# Mutating a nanobody against a phosphatase-like domain

The target was the beta-lactamase hydrolase-like protein phosphatase-like domain-containing protein from Rhodospirillales.

Target sequence, possibly a single domain: MAIRQPAKVGKLLAGEQPSGDDLDVLKAQGVRSVVNLREDGERDRPSIPAEEGRQAEALGLSFVHLPVTVPELSPELVEQFRRTVDALPGPVYVHCGLGQRAVTLALIVDAQDTGASAEDAIRDAERQGFEITPEVKTFIRTQLDRD

Starting nanobody, numbered sequentially rather than by an antibody scheme: QVQLQESGGGLVQAGGSLRLSCAASGGTSSIRTMAWFRQAPGKAREFAAGISFGTGRTDYEDSVKGRFTISRDNAKNTMYLQMNSLKPEDTAVYYCAAAKPEIYNPFSSPALYDYWGKGTQVTVSS

Predicted structure:
Amino acid sequence: MAIRQPAKVGKLLAGEQPSGDDLDVLKAQGVRSVVNLREDGERDRPSIPAEEGRQAEALGLSFVHLPVTVPELSPELVEQFRRTVDALPGPVYVHCGLGQRAVTLALIVDAQDTGASAEDAIRDAERQGFEITPEVKTFIRTQLDRD
Amino acid sequence: QVQLQESGGGLVQAGGSLRLSCAASGGTSSIRTMAWFRQAPGKAREFAAGISFGTGRTDYEDSVKGRFTISRDNAKNTMYLQMNSLKPEDTAVYYCAAAKPEIYNPFSSPALYDYWGKGTQVTVSS
Repeated sequence: MAIRQPAKVGKLLAGEQPSGDDLDVLKAQGVRSVVNLREDGERDRPSIPAEEGRQAEALGLSFVHLPVTVPELSPELVEQFRRTVDALPGPVYVHCGLGQRAVTLALIVDAQDTGASAEDAIRDAERQGFEITPEVKTFIRTQLDRD
Repeated sequence: QVQLQESGGGLVQAGGSLRLSCAASGGTSSIRTMAWFRQAPGKAREFAAGISFGTGRTDYEDSVKGRFTISRDNAKNTMYLQMNSLKPEDTAVYYCAAAKPEIYNPFSSPALYDYWGKGTQVTVSS
């Protein structure tokens, strides 16, 4: 597998954009669904979302393209993400380009379920090797530390 | 917007056959996946059969395998469900559903289907 080992975040796997060969490996490891968070027009990727969707379909995987940008992060997007991953057969692999958006949404949903604080969630992401930018940390705090 | 219209329901004796149709209209060039769901009295809506318009791949709920056949006519934007060897347990309202183009293989997950018909009644008498 050319991509790095996915992060395990609650019931979700999160990471980098897979190639077609990577999708075969993820399926063999038990993945049943893929969520692509990249916008149309993003560069430095092995496939556009429609191509990845066709590759996933050919492998019998479920696939959803749910484009996410950091400036457009919102509570409504978090809820849409939750509904999407809850509707998909698991295990679910969520990805963007390098994994920050995927890990962020997965951590927020998992922390909402477990009651973890924003600082615990951020720390766990950083322990798994993901860099979280200050802008994204602010969003995570907004979602998790507002009681 | 995409609109779905079912037809072909009715009353049939056990062991009989029916063919359901679902015609899609309005923005249909982007439909990738369609499915039939059914809802028996007092029960939750459940997946029956699904088909990919792009690949032709089909999937069936176990209780209908070998008896039901889903098919498509891309020229008419129409999906069909041929139901053979019908049983009283097949009595239900049958719904046509379609997923948005960004969703691939939603088959048994009704939350992933955005467009729904109004349903057609199938009643199988013993």

All structures and changes in binding described here were predicted by computer, not measured.

## 1. I103Y and S109M

The first candidate changed two residues in the nanobody's CDR3 loop. I103 rested against target V64, and S109 hydrogen-bonded to the backbone of target A87.

It ranked worse than the starting design, which remained the baseline. Y103 still met V64, while M109 only grazed A87. The nanobody also shifted: its R32 and R57 formed salt bridges with target D40 and E57, but its S52 and Y104 lost contacts. Either mutation, or the shift, could have been responsible.

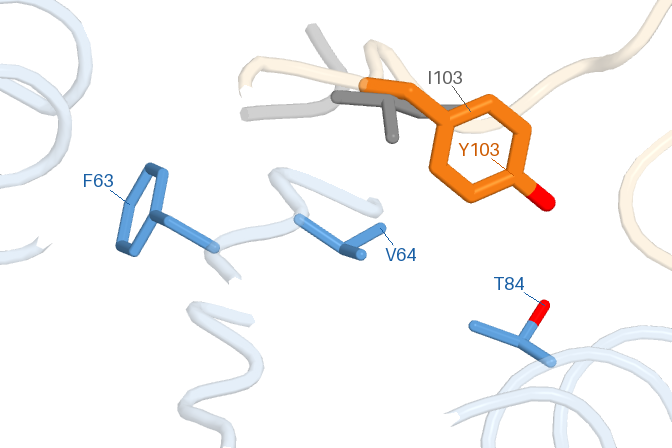
I103Y near target F63, V64 and T84, with the old side chain in gray, the new one in orange and target residues in blue. Here and below, any dashes link polar atoms that lie close in one sampled model; only those that persist from model to model count as bonds in the text.

## 2. P101V and E102T

In CDR3, P101 had no consistent partner. E102 lay against target H65 and shared a backbone hydrogen bond with it.

This candidate far outperformed the start in silico and became the baseline. V101 reached target V64 and L66, a hydrophobic patch suited to valine, and T102 kept the backbone bond. The nanobody shifted so that its R32 met target D40 and P67 and its R57 paired with target E57, while its S52 and Y104 gave up contacts. Candidate 1 showed the same exchanges, so they alone were unlikely to explain the gain.

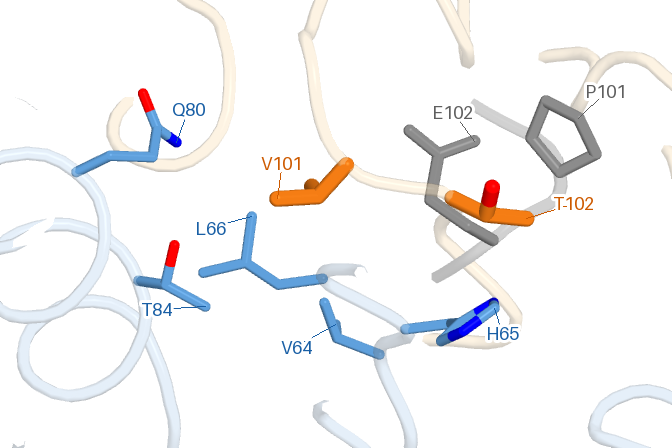
P101V and E102T with target V64, H65, L66, Q80 and T84.

## 3. Y104F and A111I

Nanobody Y104 touched target P49, A50, G53 and F63, and hydrogen-bonded to the backbones of A50 and F63. Nanobody A111 sat against target A87, its backbone bonded to target R83.

The predicted effect was strongly negative, and neither mutation was kept. F104 preserved the ring's packing but lost the bond to A50, while I111 stayed on A87 but lost the bond to R83. The pairing left open which change mattered.

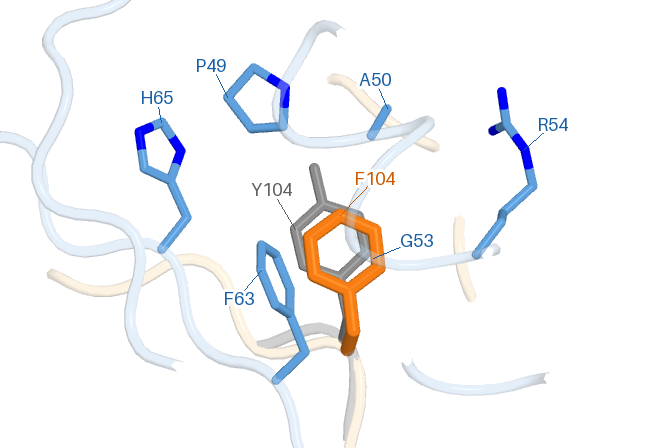
Y104F among target P49, A50, G53 and F63.

## 4. Y104M

Next, the nanobody's Y104 was replaced alone, at its site between the target helix carrying A50 and the strand carrying F63.

The mutation was predicted to be harmless but offered no clear gain, so tyrosine stayed. M104 touched target A50, G53 and F63 and kept the backbone bond to F63. Neither the ring nor the bond to A50 seemed essential, which cast suspicion on A111I in candidate 3.

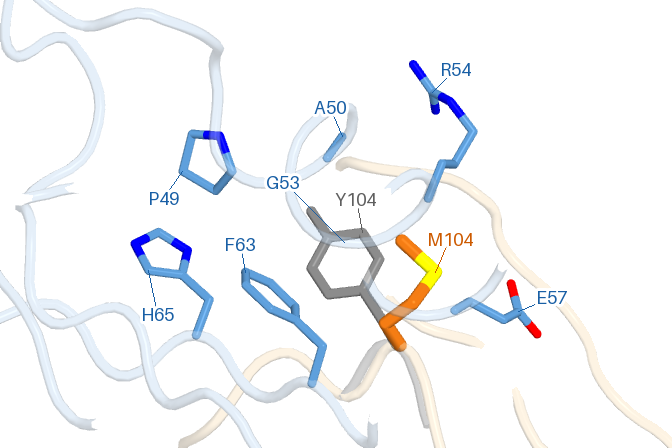
Y104M beside target A50, G53, E57 and F63.

## 5. R32T and Y113E

R32, in CDR1, formed a salt bridge with target D40 and leaned on target P67. The backbone of Y113, in CDR3, hydrogen-bonded to target R83.

The candidate ranked far worse and was dropped. It could not be placed reliably on the target, so its contacts were unknown. Short, neutral threonine cannot replace arginine in a salt bridge, which offered one possible cause, but Y113E may also have disturbed CDR3.

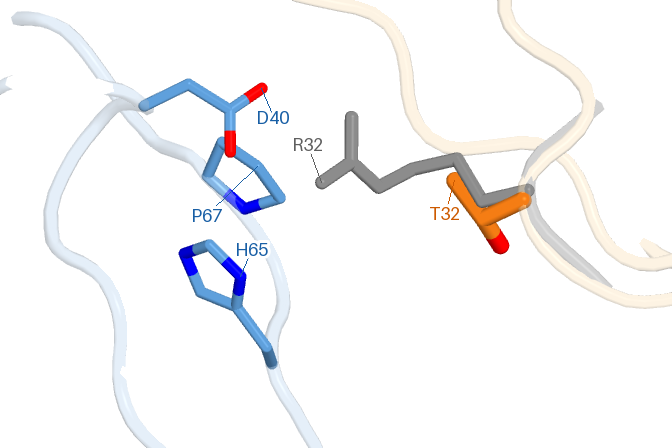
R32T, with the variant laid onto the baseline's pose, near target D40, H65 and P67.

## 6. N105M and S109W

Nanobody N105 lay against target S62 and paired its backbone with that of target F63. Nanobody S109 still bonded to the backbone of target A87.

Together, the mutations were predicted to weaken binding greatly, and the baseline stood. M105 kept the backbone pairing but touched target E57 instead of S62. W109 traded the hydrogen bond for contact with target A87, L88 and P89. Tryptophan may have been too bulky there, though its effect could not be separated from that of N105M.

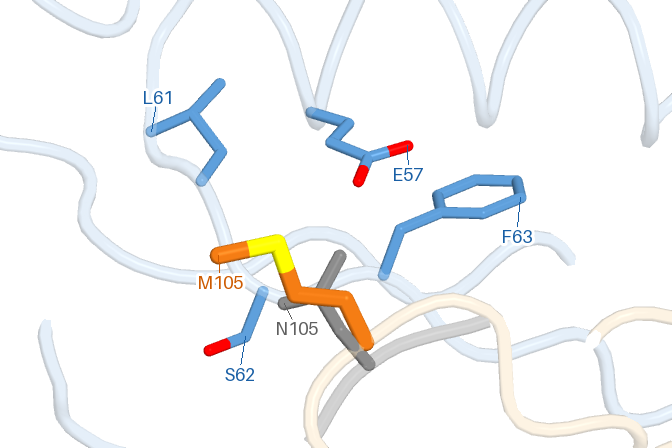
N105M alongside target E57, L61, S62 and F63.

## 7. S109L

This candidate changed only nanobody S109, whose hydrogen bond reached target A87 at the end of a helix.

It was predicted to strengthen binding and became the baseline, adding S109L to P101V and E102T. L109 gave up the hydrogen bond and settled against target L88. Burying two leucines against each other was probably worth more than a polar bond that water could also supply.

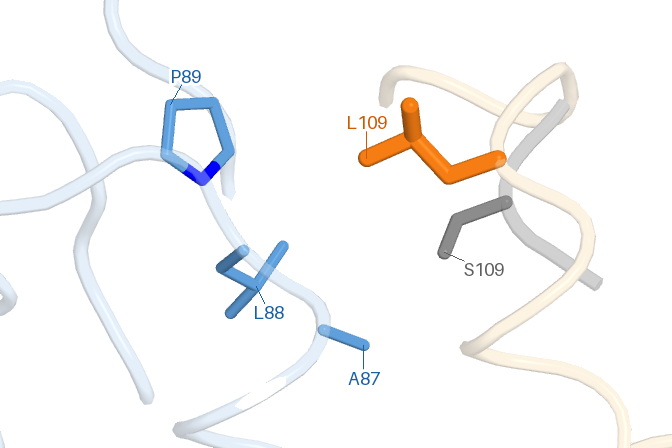
S109L next to target A87, L88 and P89.

## 8. V101P

Nanobody V101, which now touched target L66, was returned to the original proline.

The reversion ranked about level with the baseline, and valine was retained. P101 contacted target V64 and L66, so either small nonpolar residue appeared to serve. This suggested that E102T had supplied much of candidate 2's gain, although the contacts did not show why.

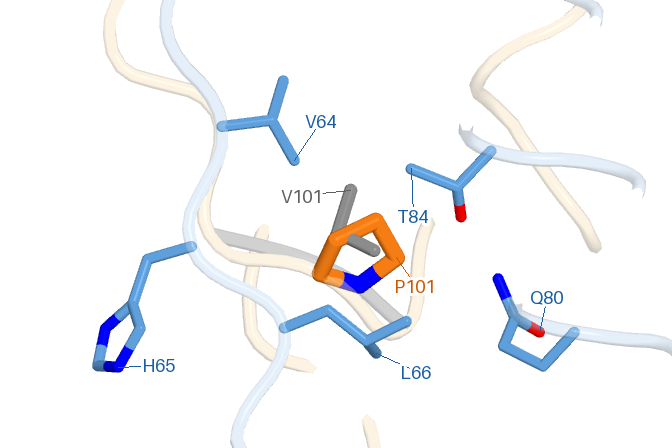
V101P with target V64, H65, L66 and T84.

## 9. Y104F and N105T

In this baseline, nanobody Y104 touched target P49, A50 and F63, and nanobody N105 touched target E57 and S62. Both made backbone hydrogen bonds with F63.

The predicted effect was neutral, and neither mutation was adopted. F104 traded P49 for target G53 and R54, T105 kept asparagine's partners, and the backbone bonds survived. The tyrosine hydroxyl again looked dispensable.

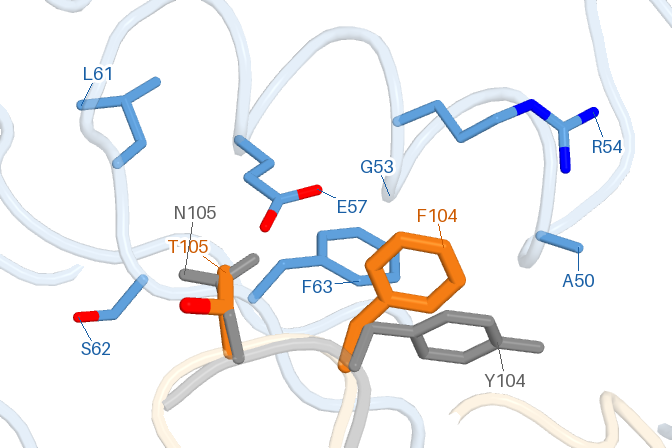
Y104F and N105T near target A50, G53, R54, E57, S62 and F63.

## 10. Y104W

A larger ring replaced nanobody Y104 at its contact with target P49, A50 and F63.

The candidate performed much like the baseline in silico and was not carried forward. W104 left P49 but added target G53, R54 and E57, hydrogen-bonding to E57 and to the backbone of G53. The site apparently had room for tryptophan, yet the extra contacts brought no clear predicted benefit.

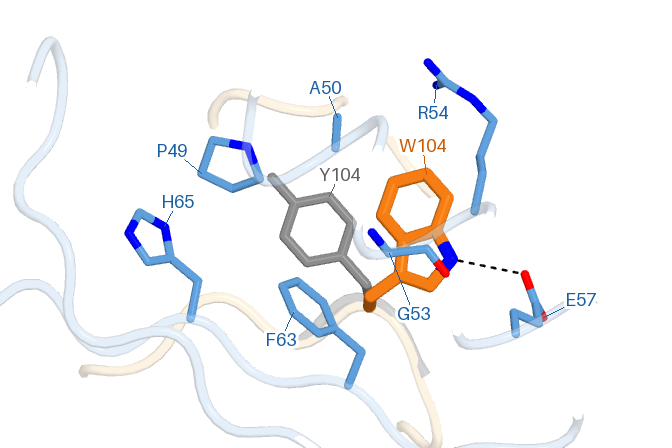
Y104W among target A50, G53, R54, E57 and F63.

## 11. Y104E

The same nanobody tyrosine, with its nonpolar target partners P49, A50 and F63, was then changed to glutamate.

This mutation was predicted to be very harmful and was rejected. E104 held on to F63 and touched target G53 but lost P49 and A50, and nanobody N105 came away from target S62. Since methionine and tryptophan were tolerated, the likely problem was a negative charge on a largely nonpolar surface near target E57.

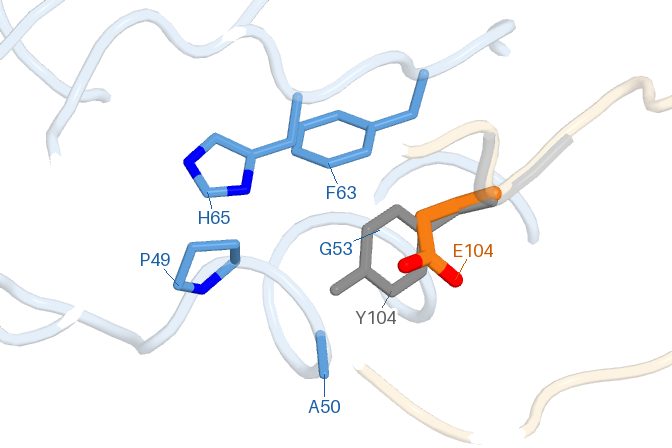
Y104E beside target P49, A50, G53 and F63.

## 12. V101L and D114N

Nanobody V101 rested on target L66, while nanobody D114 formed a salt bridge with target R83.

Predicted binding hardly changed, so the baseline stayed. L101 spread across target V64, L66 and T84, and N114 exchanged the salt bridge for a hydrogen bond to target Q80. Both mutations may have been harmless, or better packing may have offset the lost charge pair.

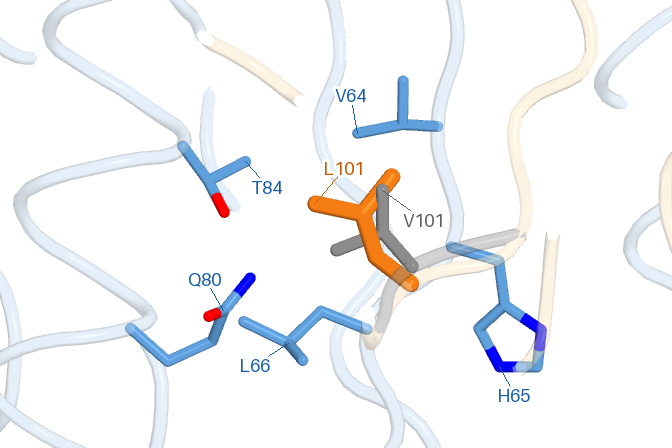
V101L with target V64, L66, Q80 and T84.

## 13. N105Y

The side chain of nanobody N105 lay against target E57 and S62.

With tyrosine there, the candidate ranked about the same, and asparagine was kept. Y105 touched target E57 and L61, and its backbone still bonded to target F63. As with threonine, the backbone pairing seemed to matter more than the side chain's identity.

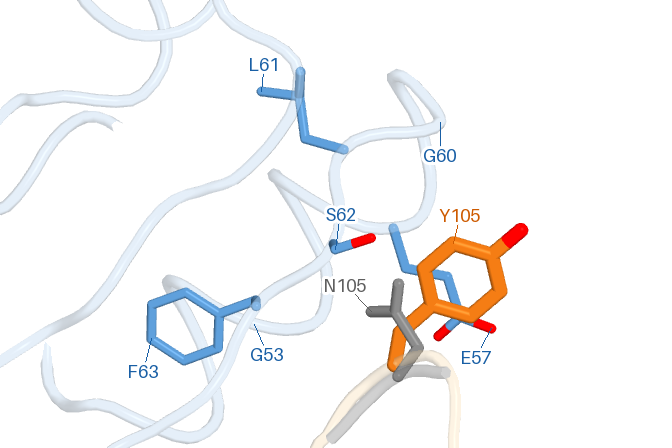
N105Y alongside target E57, L61, S62 and F63.

## 14. K100D and P106Y

Nanobody K100 touched target Q80, close to the positive charge of target R83. Nanobody P106 sat on target S62.

The pair underperformed badly in silico and was discarded. D100 removed the like-charge pairing but only brushed target L66 and Q80. Y106 reached target S62 and P89, while neighboring nanobody N105 lost its backbone-to-backbone bond with target F63 and formed other hydrogen bonds. Proline may have held the loop in shape for that pairing, though the loss of lysine's packing could also have counted.

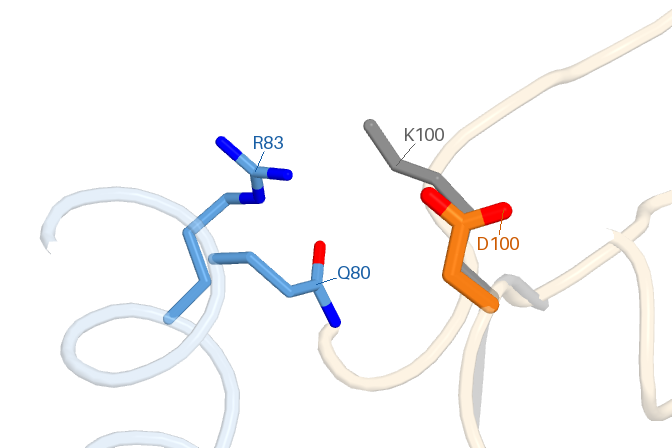
K100D near target Q80 and R83.

## 15. L109N and L112F

Both nanobody leucines touched target L88, and L112 also met target A87.

Replacing them had a large negative predicted effect, so both were retained. N109 left L88 and bonded to the backbone of A87, much as serine had. F112 added target V64 and T84, but nanobody P106 and A111 lost their packing. Losing the hydrophobic contact at 109 probably hurt, and the larger ring may have displaced its neighbors.

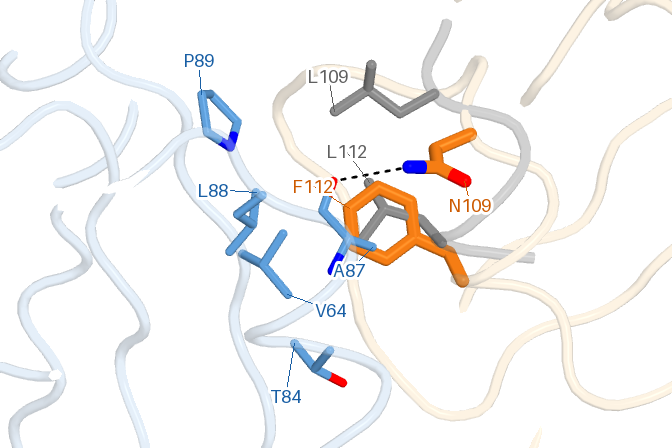
L109N and L112F with target V64, T84, A87, L88 and P89.

## 16. R32F and L109D

Nanobody R32 paired with target D40 and lay on target P67, while nanobody L109 touched target L88.

This candidate ranked far below the baseline and was set aside. F32 found no stable partner, and D109 merely skimmed target A87. A salt bridge and a hydrophobic contact had disappeared together, and either loss could have driven the drop.

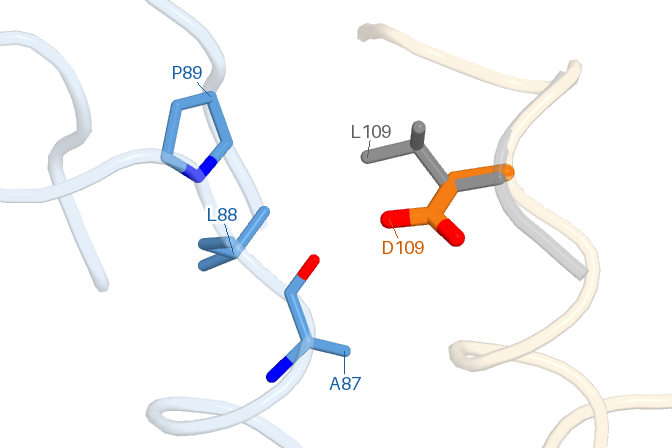
L109D next to target A87, L88 and P89.

## The best design and what the target wants

Candidate 7, carrying P101V, E102T and S109L, was the best overall. It ranked far better than the start, and its interface was predicted with confidence.

Final sequence: QVQLQESGGGLVQAGGSLRLSCAASGGTSSIRTMAWFRQAPGKAREFAAGISFGTGRTDYEDSVKGRFTISRDNAKNTMYLQMNSLKPEDTAVYYCAAAKVTIYNPFSLPALYDYWGKGTQVTVSS

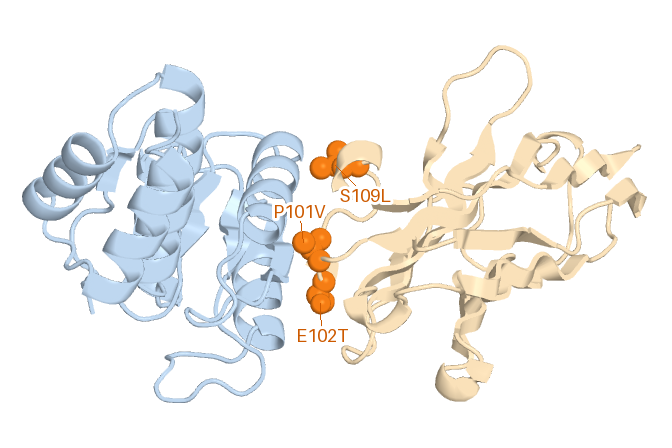
The final complex, with the target in pale blue, the nanobody in pale orange and side chains that differ from the start as orange spheres.

The predictions favored a CDR3 that ran along the target's S62–L66 strand, with backbone hydrogen bonds from nanobody positions 102, 104 and 105 to target H65 and F63. Threonine appeared preferable to glutamate at 102. Around this backbone pairing, they favored a nonpolar residue at 101 against target L66, a large uncharged one at 104 against target A50 and F63, and leucine at 109 against target L88. Position 105 accepted asparagine, threonine or tyrosine. Salt bridges joined nanobody R32, R57 and D114 to target D40, E57 and R83, respectively, although the last could be given up alongside V101L.

The clearest thing to avoid was a negative charge at nanobody position 104. The predictions also favored keeping R32, K100, I103, P106, A111, L112 and Y113 in the nanobody and avoiding asparagine, aspartate, methionine or tryptophan at 109, but that evidence came only from paired mutations and was less certain.